Interface mutations in a minibinder for phosphoglycolate phosphatase

Target, phosphoglycolate phosphatase from Hyphomicrobiales: MKPILIFDLDGTLIDSAPDLHAAASRLLEREGHPPLSLTTIRSFIGNGIPVLVERIVATAGLDPLDHPRLVAAFLEDYLAHSTDLTGPYPGVVEVLAELKQSGFVLGVCTNKPHRPAEKILEDLGLAAFFDGLIGGDTLKTRKPEPDGLLLLKDSLGGGPIVYVGDSEVDAETSRRAGIPFALFEAGYRKTAVSEIPHDASFSTFRELPAVARVLLPVPA

Starting binder, 93 residues: SPAMIETLFAVIDLAMEAIREGKPIDPLRYFDAILMVAQDDEQDNPGDPQSEETAELAREVQDYAEANADGMSGQDFVDLFQEQRDKLEEILQ

Modelled complex:
Amino acid sequence: MKPILIFDLDGTLIDSAPDLHAAASRLLEREGHPPLSLTTIRSFIGNGIPVLVERIVATAGLDPLDHPRLVAAFLEDYLAHSTDLTGPYPGVVEVLAELKQSGFVLGVCTNKPHRPAEKILEDLGLAAFFDGLIGGDTLKTRKPEPDGLLLLKDSLGGGPIVYVGDSEVDAETSRRAGIPFALFEAGYRKTAVSEIPHDASFSTFRELPAVARVLLPVPA
Amino acid sequence: SPAMIETLFAVIDLAMEAIREGKPIDPLRYFDAILMVAQDDEQDNPGDPQSEETAELAREVQDYAEANADGMSGQDFVDLFQEQRDKLEEILQ
């Protein structure tokens, strides 16, 4: 059976923080507030856009009662610009190509809805690498429930598998699925690497092929 | 949650306004955004019937819109957004 790697999307394969920062900056300008730094906005990412906007509201001293309006305005603006500055992390394209050439079957498991995830993968030229995609709306459950990850494993041939992600949600998904987890350190995690259960970690994508081979289960 | 349904009202109202004004928007993108927000609410409120109903409705509406988009006019999208809004008001009660 061919080896399988499944990846999270945001914070693992692609860095959405520049586009989210640009949308946040435009929102703040409209509200009469100076922009917050990229570093600050990056620290707000990982729990969805309503929480991101909630953190912006609190930090900028905006009125919490405006939160519904501000989320809607943020989404409208972000949707119009969502891939302007978003790109794969350094080394992703090269490593995905190397893994495919080595006989790996690749998939994506994300809490982002399937259609937006598919479109981003197409727009960034990554779609051709992947043999399957589970979005947050593909099933009735989503991460940290393991159902999507397990379904994707089976649909890709059921071979030896590693899950690659960047966050606490990914770690819990892998734990529930009983699948080895490789933690990408440069994504959107909220806690120290040592506090997130993982079987290996890596900070640059060039490391991933070696990490994956160490983690792959021996076939029964 | 009631607060998240109010957020969904705001998103829906912006989408309908943009279509009526002839702005170059992709209505499917708004249905996707509504679904993302509803699913985040469900994850943050496990076991809450209101959050579950909201997310189920968002999934059903997004599925319908995606399957039928090629045949829908701007007014058809406005009508679908309005229908979702009306159902959310029922859920909020």
């Amino acid at each position: 059976m061919k080896p399988i790697l499944i990846f999270d999307l945001d914070g693992t394969l692609i860095d959405s923080a520049p586009d989210l920062h640009a949308a946040a900056s435009r929102l703040l300008e409209r509200e009469g507030h100076p922009p917050l730094s990229l570093t600050t906005i990056r620290s707000f990412i990982g729990n969805g856009i309503p929480v991101l906007v909630e953190r912006i509201v609190a930090t900028a001293g905006l009125d919490p009662l405006d939160h519904p309006r501000l989320v809607a305005a943020f989404l409208e603006d972000y949707l119009a610009h969502s891939t302007d500055l978003t790109g794969p992390y350094p080394g992703v394209v090269e490593v995905l190509a190397e893994l495919k050439q080595s006989g790996f079957v690749l998939g994506v498991c994300t809490n982002k809805p399937h259609r937006p995830a598919e479109k981003i993968l197409e727009d960034l030229g990554l779609a051709a690498f992947f043999d399957g995609l589970i979005g947050g709306d593909t099933l009735k459950t989503r991460k940290p429930e393991p159902d999507g990850l397990l379904l994707l494993k089976d649909s890709l041939g059921g071979g030896p598998i590693v899950y690659v992600g960047d966050s606490e949600v990914d770690a819990e998904t892998s734990r529930r699925a009983g699948i080895p987890f490789a933690l990408f350190e440069a994504g959107y995690r909220k806690t120290a690497v040592s506090e997130i259960p993982h079987d290996a970690s890596f900070s640059t994508f060039r490391e991933l092929p070696a990490v994956a081979r160490v983690l792959l289960p021996v076939p029964a | 949650s009631p607060a998240m349904i109010e957020t969904l009202f705001a998103v829906i109202d912006l989408a309908m306004e943009a279509i009526r004004e002839g702005k170059p928007i992709d209505p499917l993108r708004y249905f996707d955004a509504i679904l993302m927000v509803a699913q985040d609410d469900e994850q943050d409120n496990p076991g809450d019937p209101q959050s579950e109903e909201t997310a189920e409705l968002a999934r059903e509406v997004q599925d319908y819109a995606e399957a039928n988009a090629d045949g829908m006019s701007g007014q058809d999208f406005v009508d679908l957004f309005q229908e979702q809004r009306d159902k959310l008001e029922e859920i909020l009660q």

The site ran from a largely nonpolar helical surface of the target (P50, P68, V71, A72, L75, L79), past P113, R115 and P116, to loops bearing D137 and R142. Binder helix 1 lay on the nonpolar end, helix 2 spanned the site, and helix 3 reached target R115. All structures and binding outcomes were computational predictions, with nothing measured at the bench. Each trial mutated the best binder so far, called the template, and was compared with it.

Trial 1. M36E replaced a helix 2 methionine that rested on target P113. With it in place, the binder was predicted to underperform the template by a wide margin. The variant could not be placed reliably on the target, so its contacts were unknown. Burying a charge where a nonpolar side chain had met proline was probably costly.

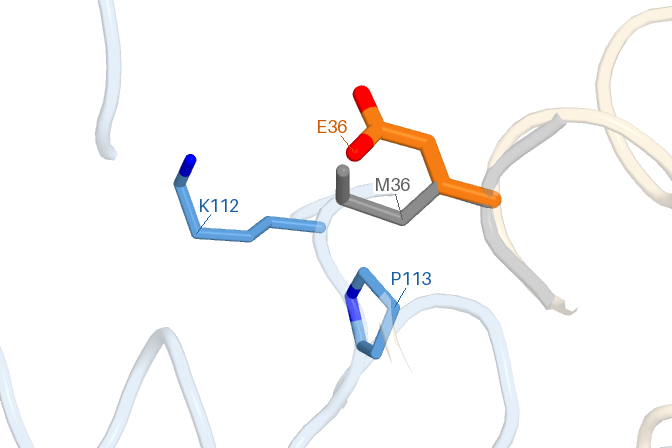
M36E overlaid on the earlier design's pose, with the old side chain gray, the new one orange, and target K112 and P113 blue. Each close-up shows one of several predicted models, with close polar atoms joined by dashes; the description keeps to bonds found in a majority of the models.

Trial 2. E66Y changed the helix 3 glutamate lying against target R115. Binding was predicted to improve, and the variant became the template. Y66 kept that contact, perhaps giving the arginine a better packing surface. Binder K23 gained a salt bridge to target E76 and I25 reached target A80, although binder A10 and L28 lost contacts and D32 lost its bridge to R115.

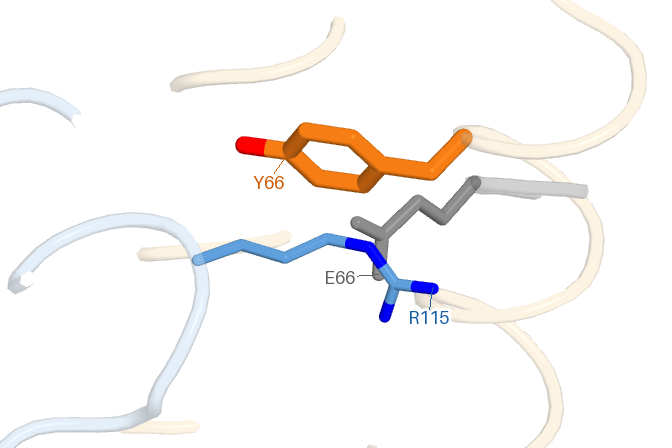
E66Y beside target R115.

Trial 3. Y66V put a small branched residue in place of the ring on target R115. Predicted affinity stayed about level, and Y66 was retained. Valine also touched R115, while binder D32 regained its salt bridge and K23 lost its own. An uncharged packing surface seemed sufficient here, aromatic or not.

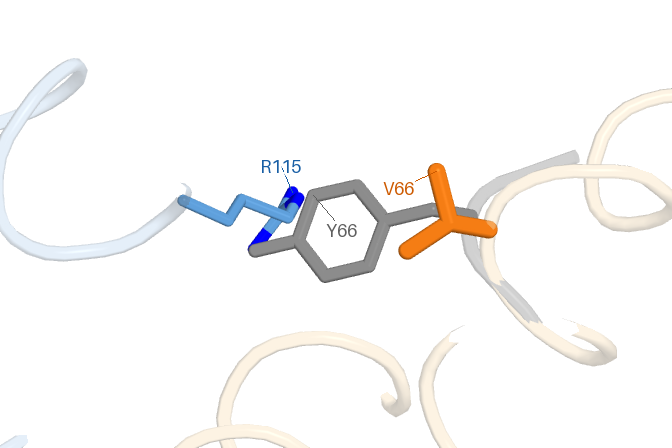
Y66V beside target R115.

Trial 4. D32G removed the helix 2 side chain that met target P116. With glycine there, the modelled binder fell far short of the template. No dependable bound arrangement emerged. The loss of an acid near target R115 may have mattered, even without a salt bridge in this template, and glycine may also have loosened the helix.

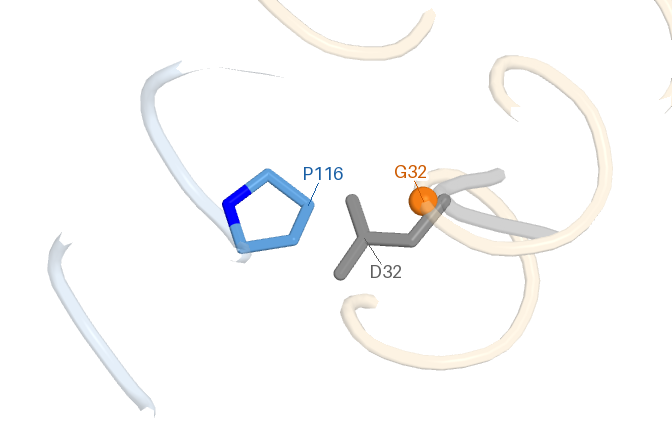
D32G near target P116.

Trial 5. Y30R replaced a helix 2 tyrosine that lay against target E76 and hydrogen-bonded to it. Binding was predicted to weaken, so Y30 stayed. R30 formed a salt bridge with E76 and touched target L79, but binder L14 and K23 lost their hold on E76, and I25 left target A80. The new ion pair apparently did not repay those losses.

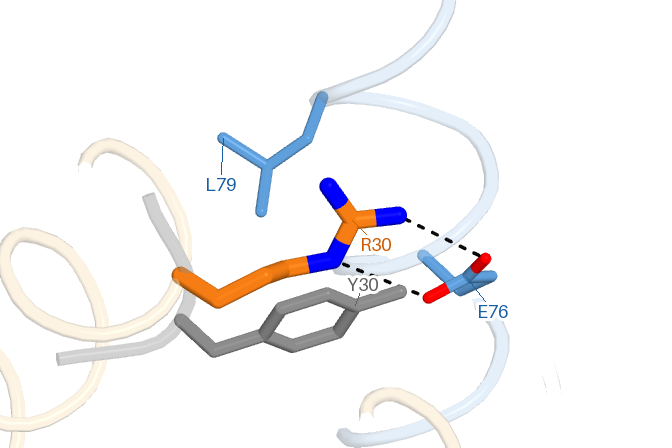
Y30R with target E76 and L79.

Trial 6. R29W changed a helix 2 arginine that touched target L79, hydrogen-bonded to S82 and sat near the like charge of K119. Computed affinity fell relative to the template. W29 lay against target L79 and K119, but the hydrogen bond disappeared, as did the contact of binder I25 with target A80. These losses may have outweighed the relief from repulsion.

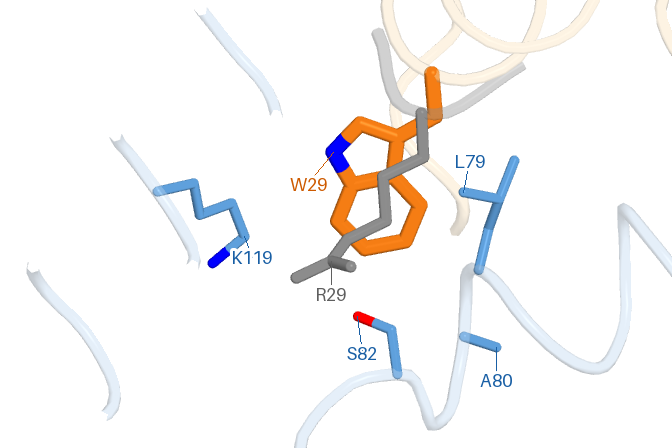
R29W among target L79, A80, S82 and K119.

Trial 7. V37F enlarged a helix 2 valine that contacted target P50. With phenylalanine in place, the binder was predicted to outperform the template by a large margin, and the mutation was carried forward. The ring reached target I49, P50, V71 and L75, and binder V11 also met L75. It likely filled a hydrophobic hollow that valine was too short to occupy.

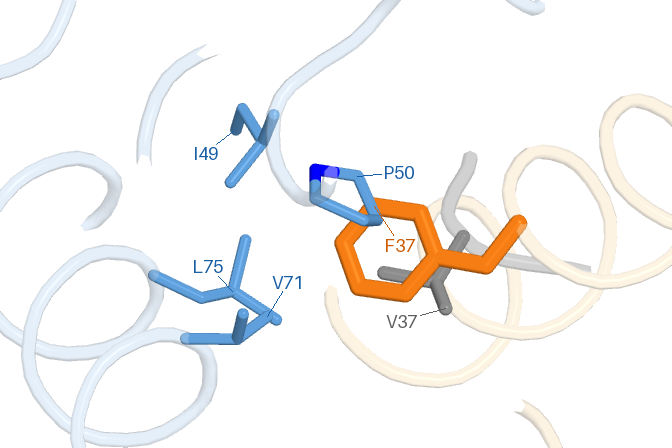
V37F with target I49, P50, V71 and L75.

Trial 8. E6Q and R59Y were made together. E6 in helix 1 only grazed target P68, while R59 in helix 3 hydrogen-bonded to the backbone of target D137 and L139. Binding was expected to stay about the same, and neither was kept. Q6 remained peripheral, and Y59 traded the hydrogen bonds for packing against target K140. The trade may have been even, though the two mutations were not separated.

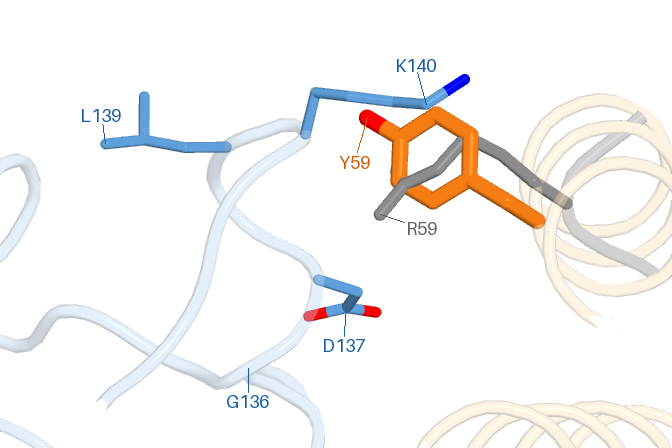
R59Y beside target G136, D137, L139 and K140.

Trial 9. R29Y replaced the helix 2 arginine, which now lay on target L79 and P116. Modelled affinity held roughly level, leaving the template unchanged. Y29 preserved both contacts and added target R115, while binder I25 settled against target E76, L79 and A80. The contacts did not explain why this extra packing brought no gain.

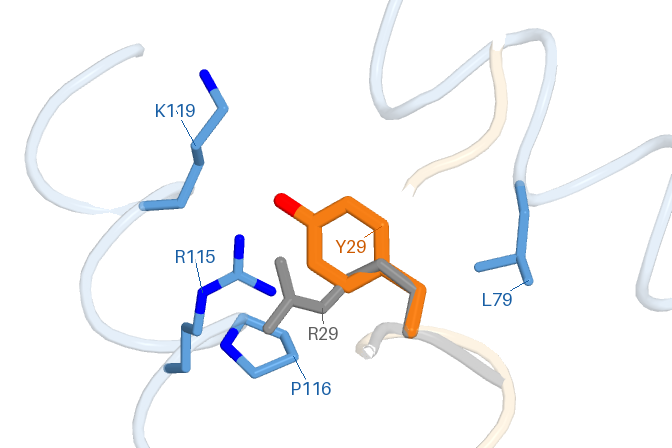
R29Y with target L79, R115, P116 and K119.

Trial 10. T7N altered a helix 1 threonine touching target V71. With asparagine in place, the binder matched the template in the prediction, and T7 stayed. N7 gave up V71 for a hydrogen bond to target H67, plausibly exchanging one modest interaction for another.

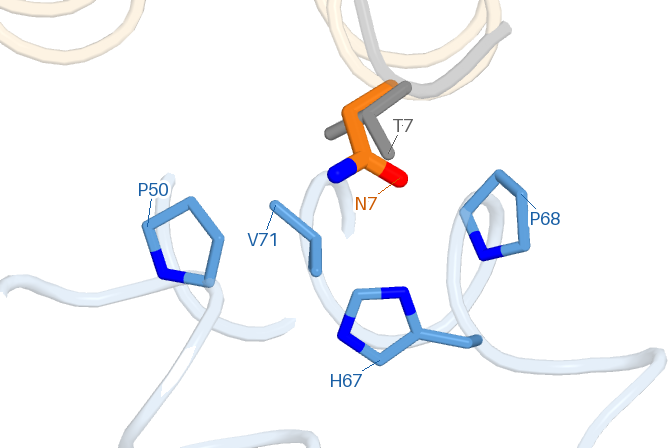
T7N near target P50, H67, P68 and V71.

Trial 11. Q39W replaced a helix 2 glutamine resting on target R142. Predicted binding changed little, and the mutation was not adopted. W39 spread over target P113, G136, D137 and R142. Binder E42 gained a salt bridge to R142, but D40 and Q43 lost their polar links to that loop, which probably offset the broader contact.

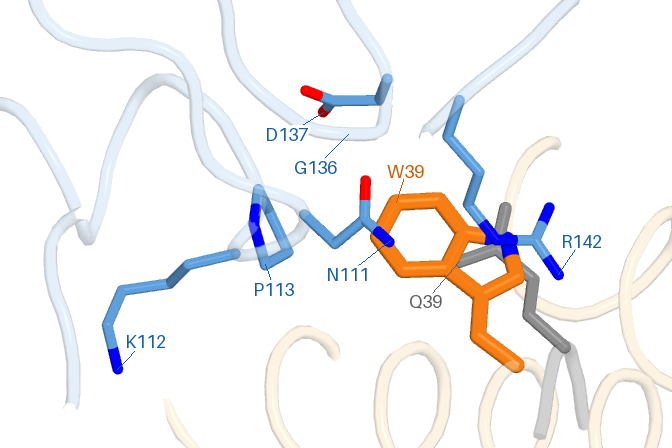
Q39W among target N111, K112, P113, G136, D137 and R142.

Trial 12. F37W enlarged the helix 2 ring seated among target I49, P50, V71 and L75. Computed affinity stayed about level, so F37 remained. Tryptophan met the same residues, while binder M4 and V11 lost contact with target P50 and L75, respectively. The hollow seemed to accept either aromatic without rewarding the extra bulk.

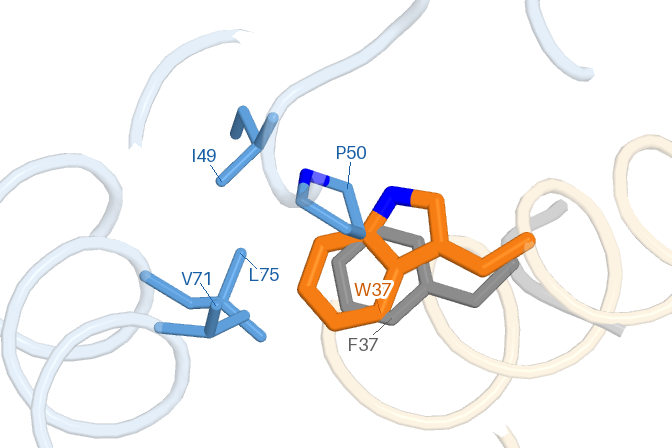
F37W with target I49, P50, V71 and L75.

Trial 13. D32F replaced the helix 2 aspartate, now against target P113 and P116 and close to the like charge of D137. The resulting binder was predicted to perform far worse than the template. F32 touched target K112 and P113, while binder D40 and Q43 lost their bonds to the target's R142 loop. Taken with D32G, this suggested a need for a small polar or acidic side chain.

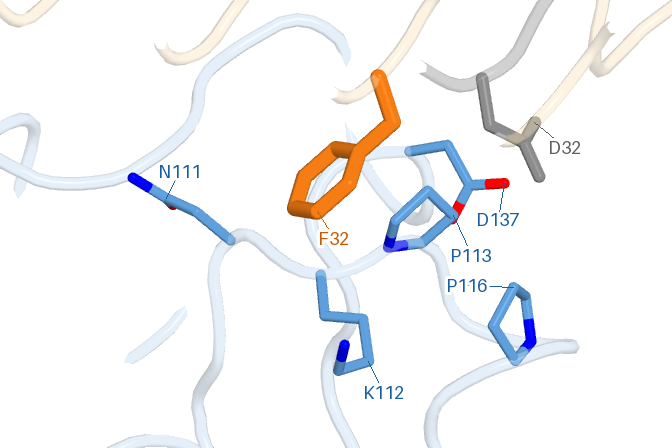
D32F among target N111, K112, P113, P116 and D137.

Trial 14. L35H and D40I were combined in helix 2, where L35 had brushed target D137 and D40 had formed a salt bridge with target R142. Binding was predicted to weaken, and both were dropped. H35 lay against D137, but I40 only skimmed target N47, G48 and R142. The lost salt bridge was a plausible cause, although the histidine could also have contributed.

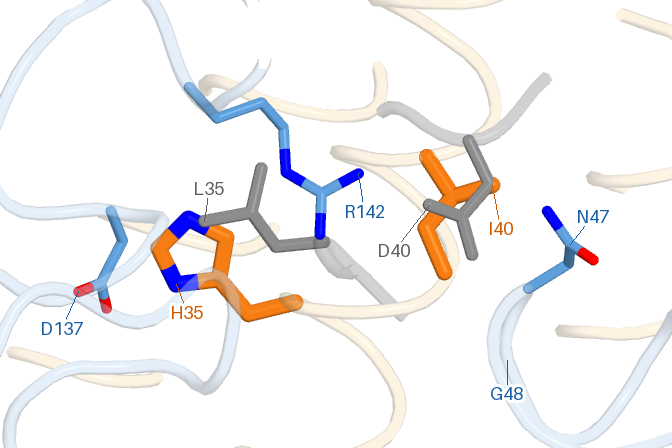
L35H and D40I with target N47, G48, D137 and R142.

Trial 15. T7I and R29D changed the helix 1 threonine on target V71 and the helix 2 arginine on target L79 and P116. Predicted affinity rose, and both were carried forward. I7 covered target H67, P68 and V71. D29 kept L79 and formed a salt bridge with target R115, as did binder D26 and D32. Fuller nonpolar packing, better charge matching or both could have been responsible, since neither mutation was tried alone.

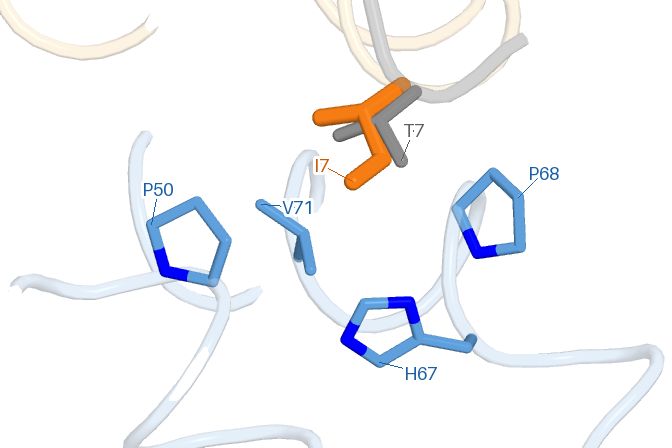
T7I near target P50, H67, P68 and V71.

The best design overall carried T7I, R29D, V37F and E66Y. Its interface was modelled with confidence, and its predicted binding was far better than that of the start.

Final binder: SPAMIEILFAVIDLAMEAIREGKPIDPLDYFDAILMFAQDDEQDNPGDPQSEETAELAREVQDYAYANADGMSGQDFVDLFQEQRDKLEEILQ

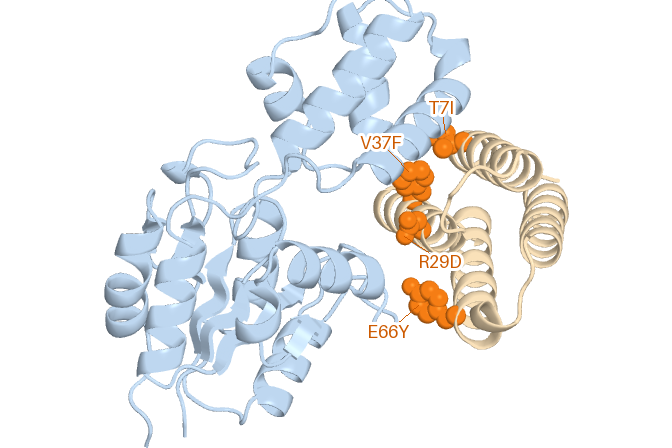
The final complex, with the target pale blue, the binder pale orange, and side chains that differ from the start as orange spheres.

The predictions favored an interface carried by binder helix 2. The clearest gain came from an aromatic at position 37, facing target I49, P50, V71 and L75, where phenylalanine and tryptophan served about equally. They also favored keeping nonpolar M36 on target P113, the small acid D32 near target P113 and R115, and Y30 near target E76 and L79. On helix 3, position 66 did better with tyrosine or valine than with glutamate. Paired mutations gave less certain support to isoleucine at 7, an acid at 29 facing target R115, and an acid at 40 facing target R142.

The predictions argued against glutamate at binder position 36, glycine or a bulky ring at 32, arginine at 30 and tryptophan at 29. Added contact alone was not enough, as tyrosine at 29 and tryptophan at 39 showed. Extra bulk appeared to help most where the target offered unfilled nonpolar space, and little where it came at the expense of existing polar bonds.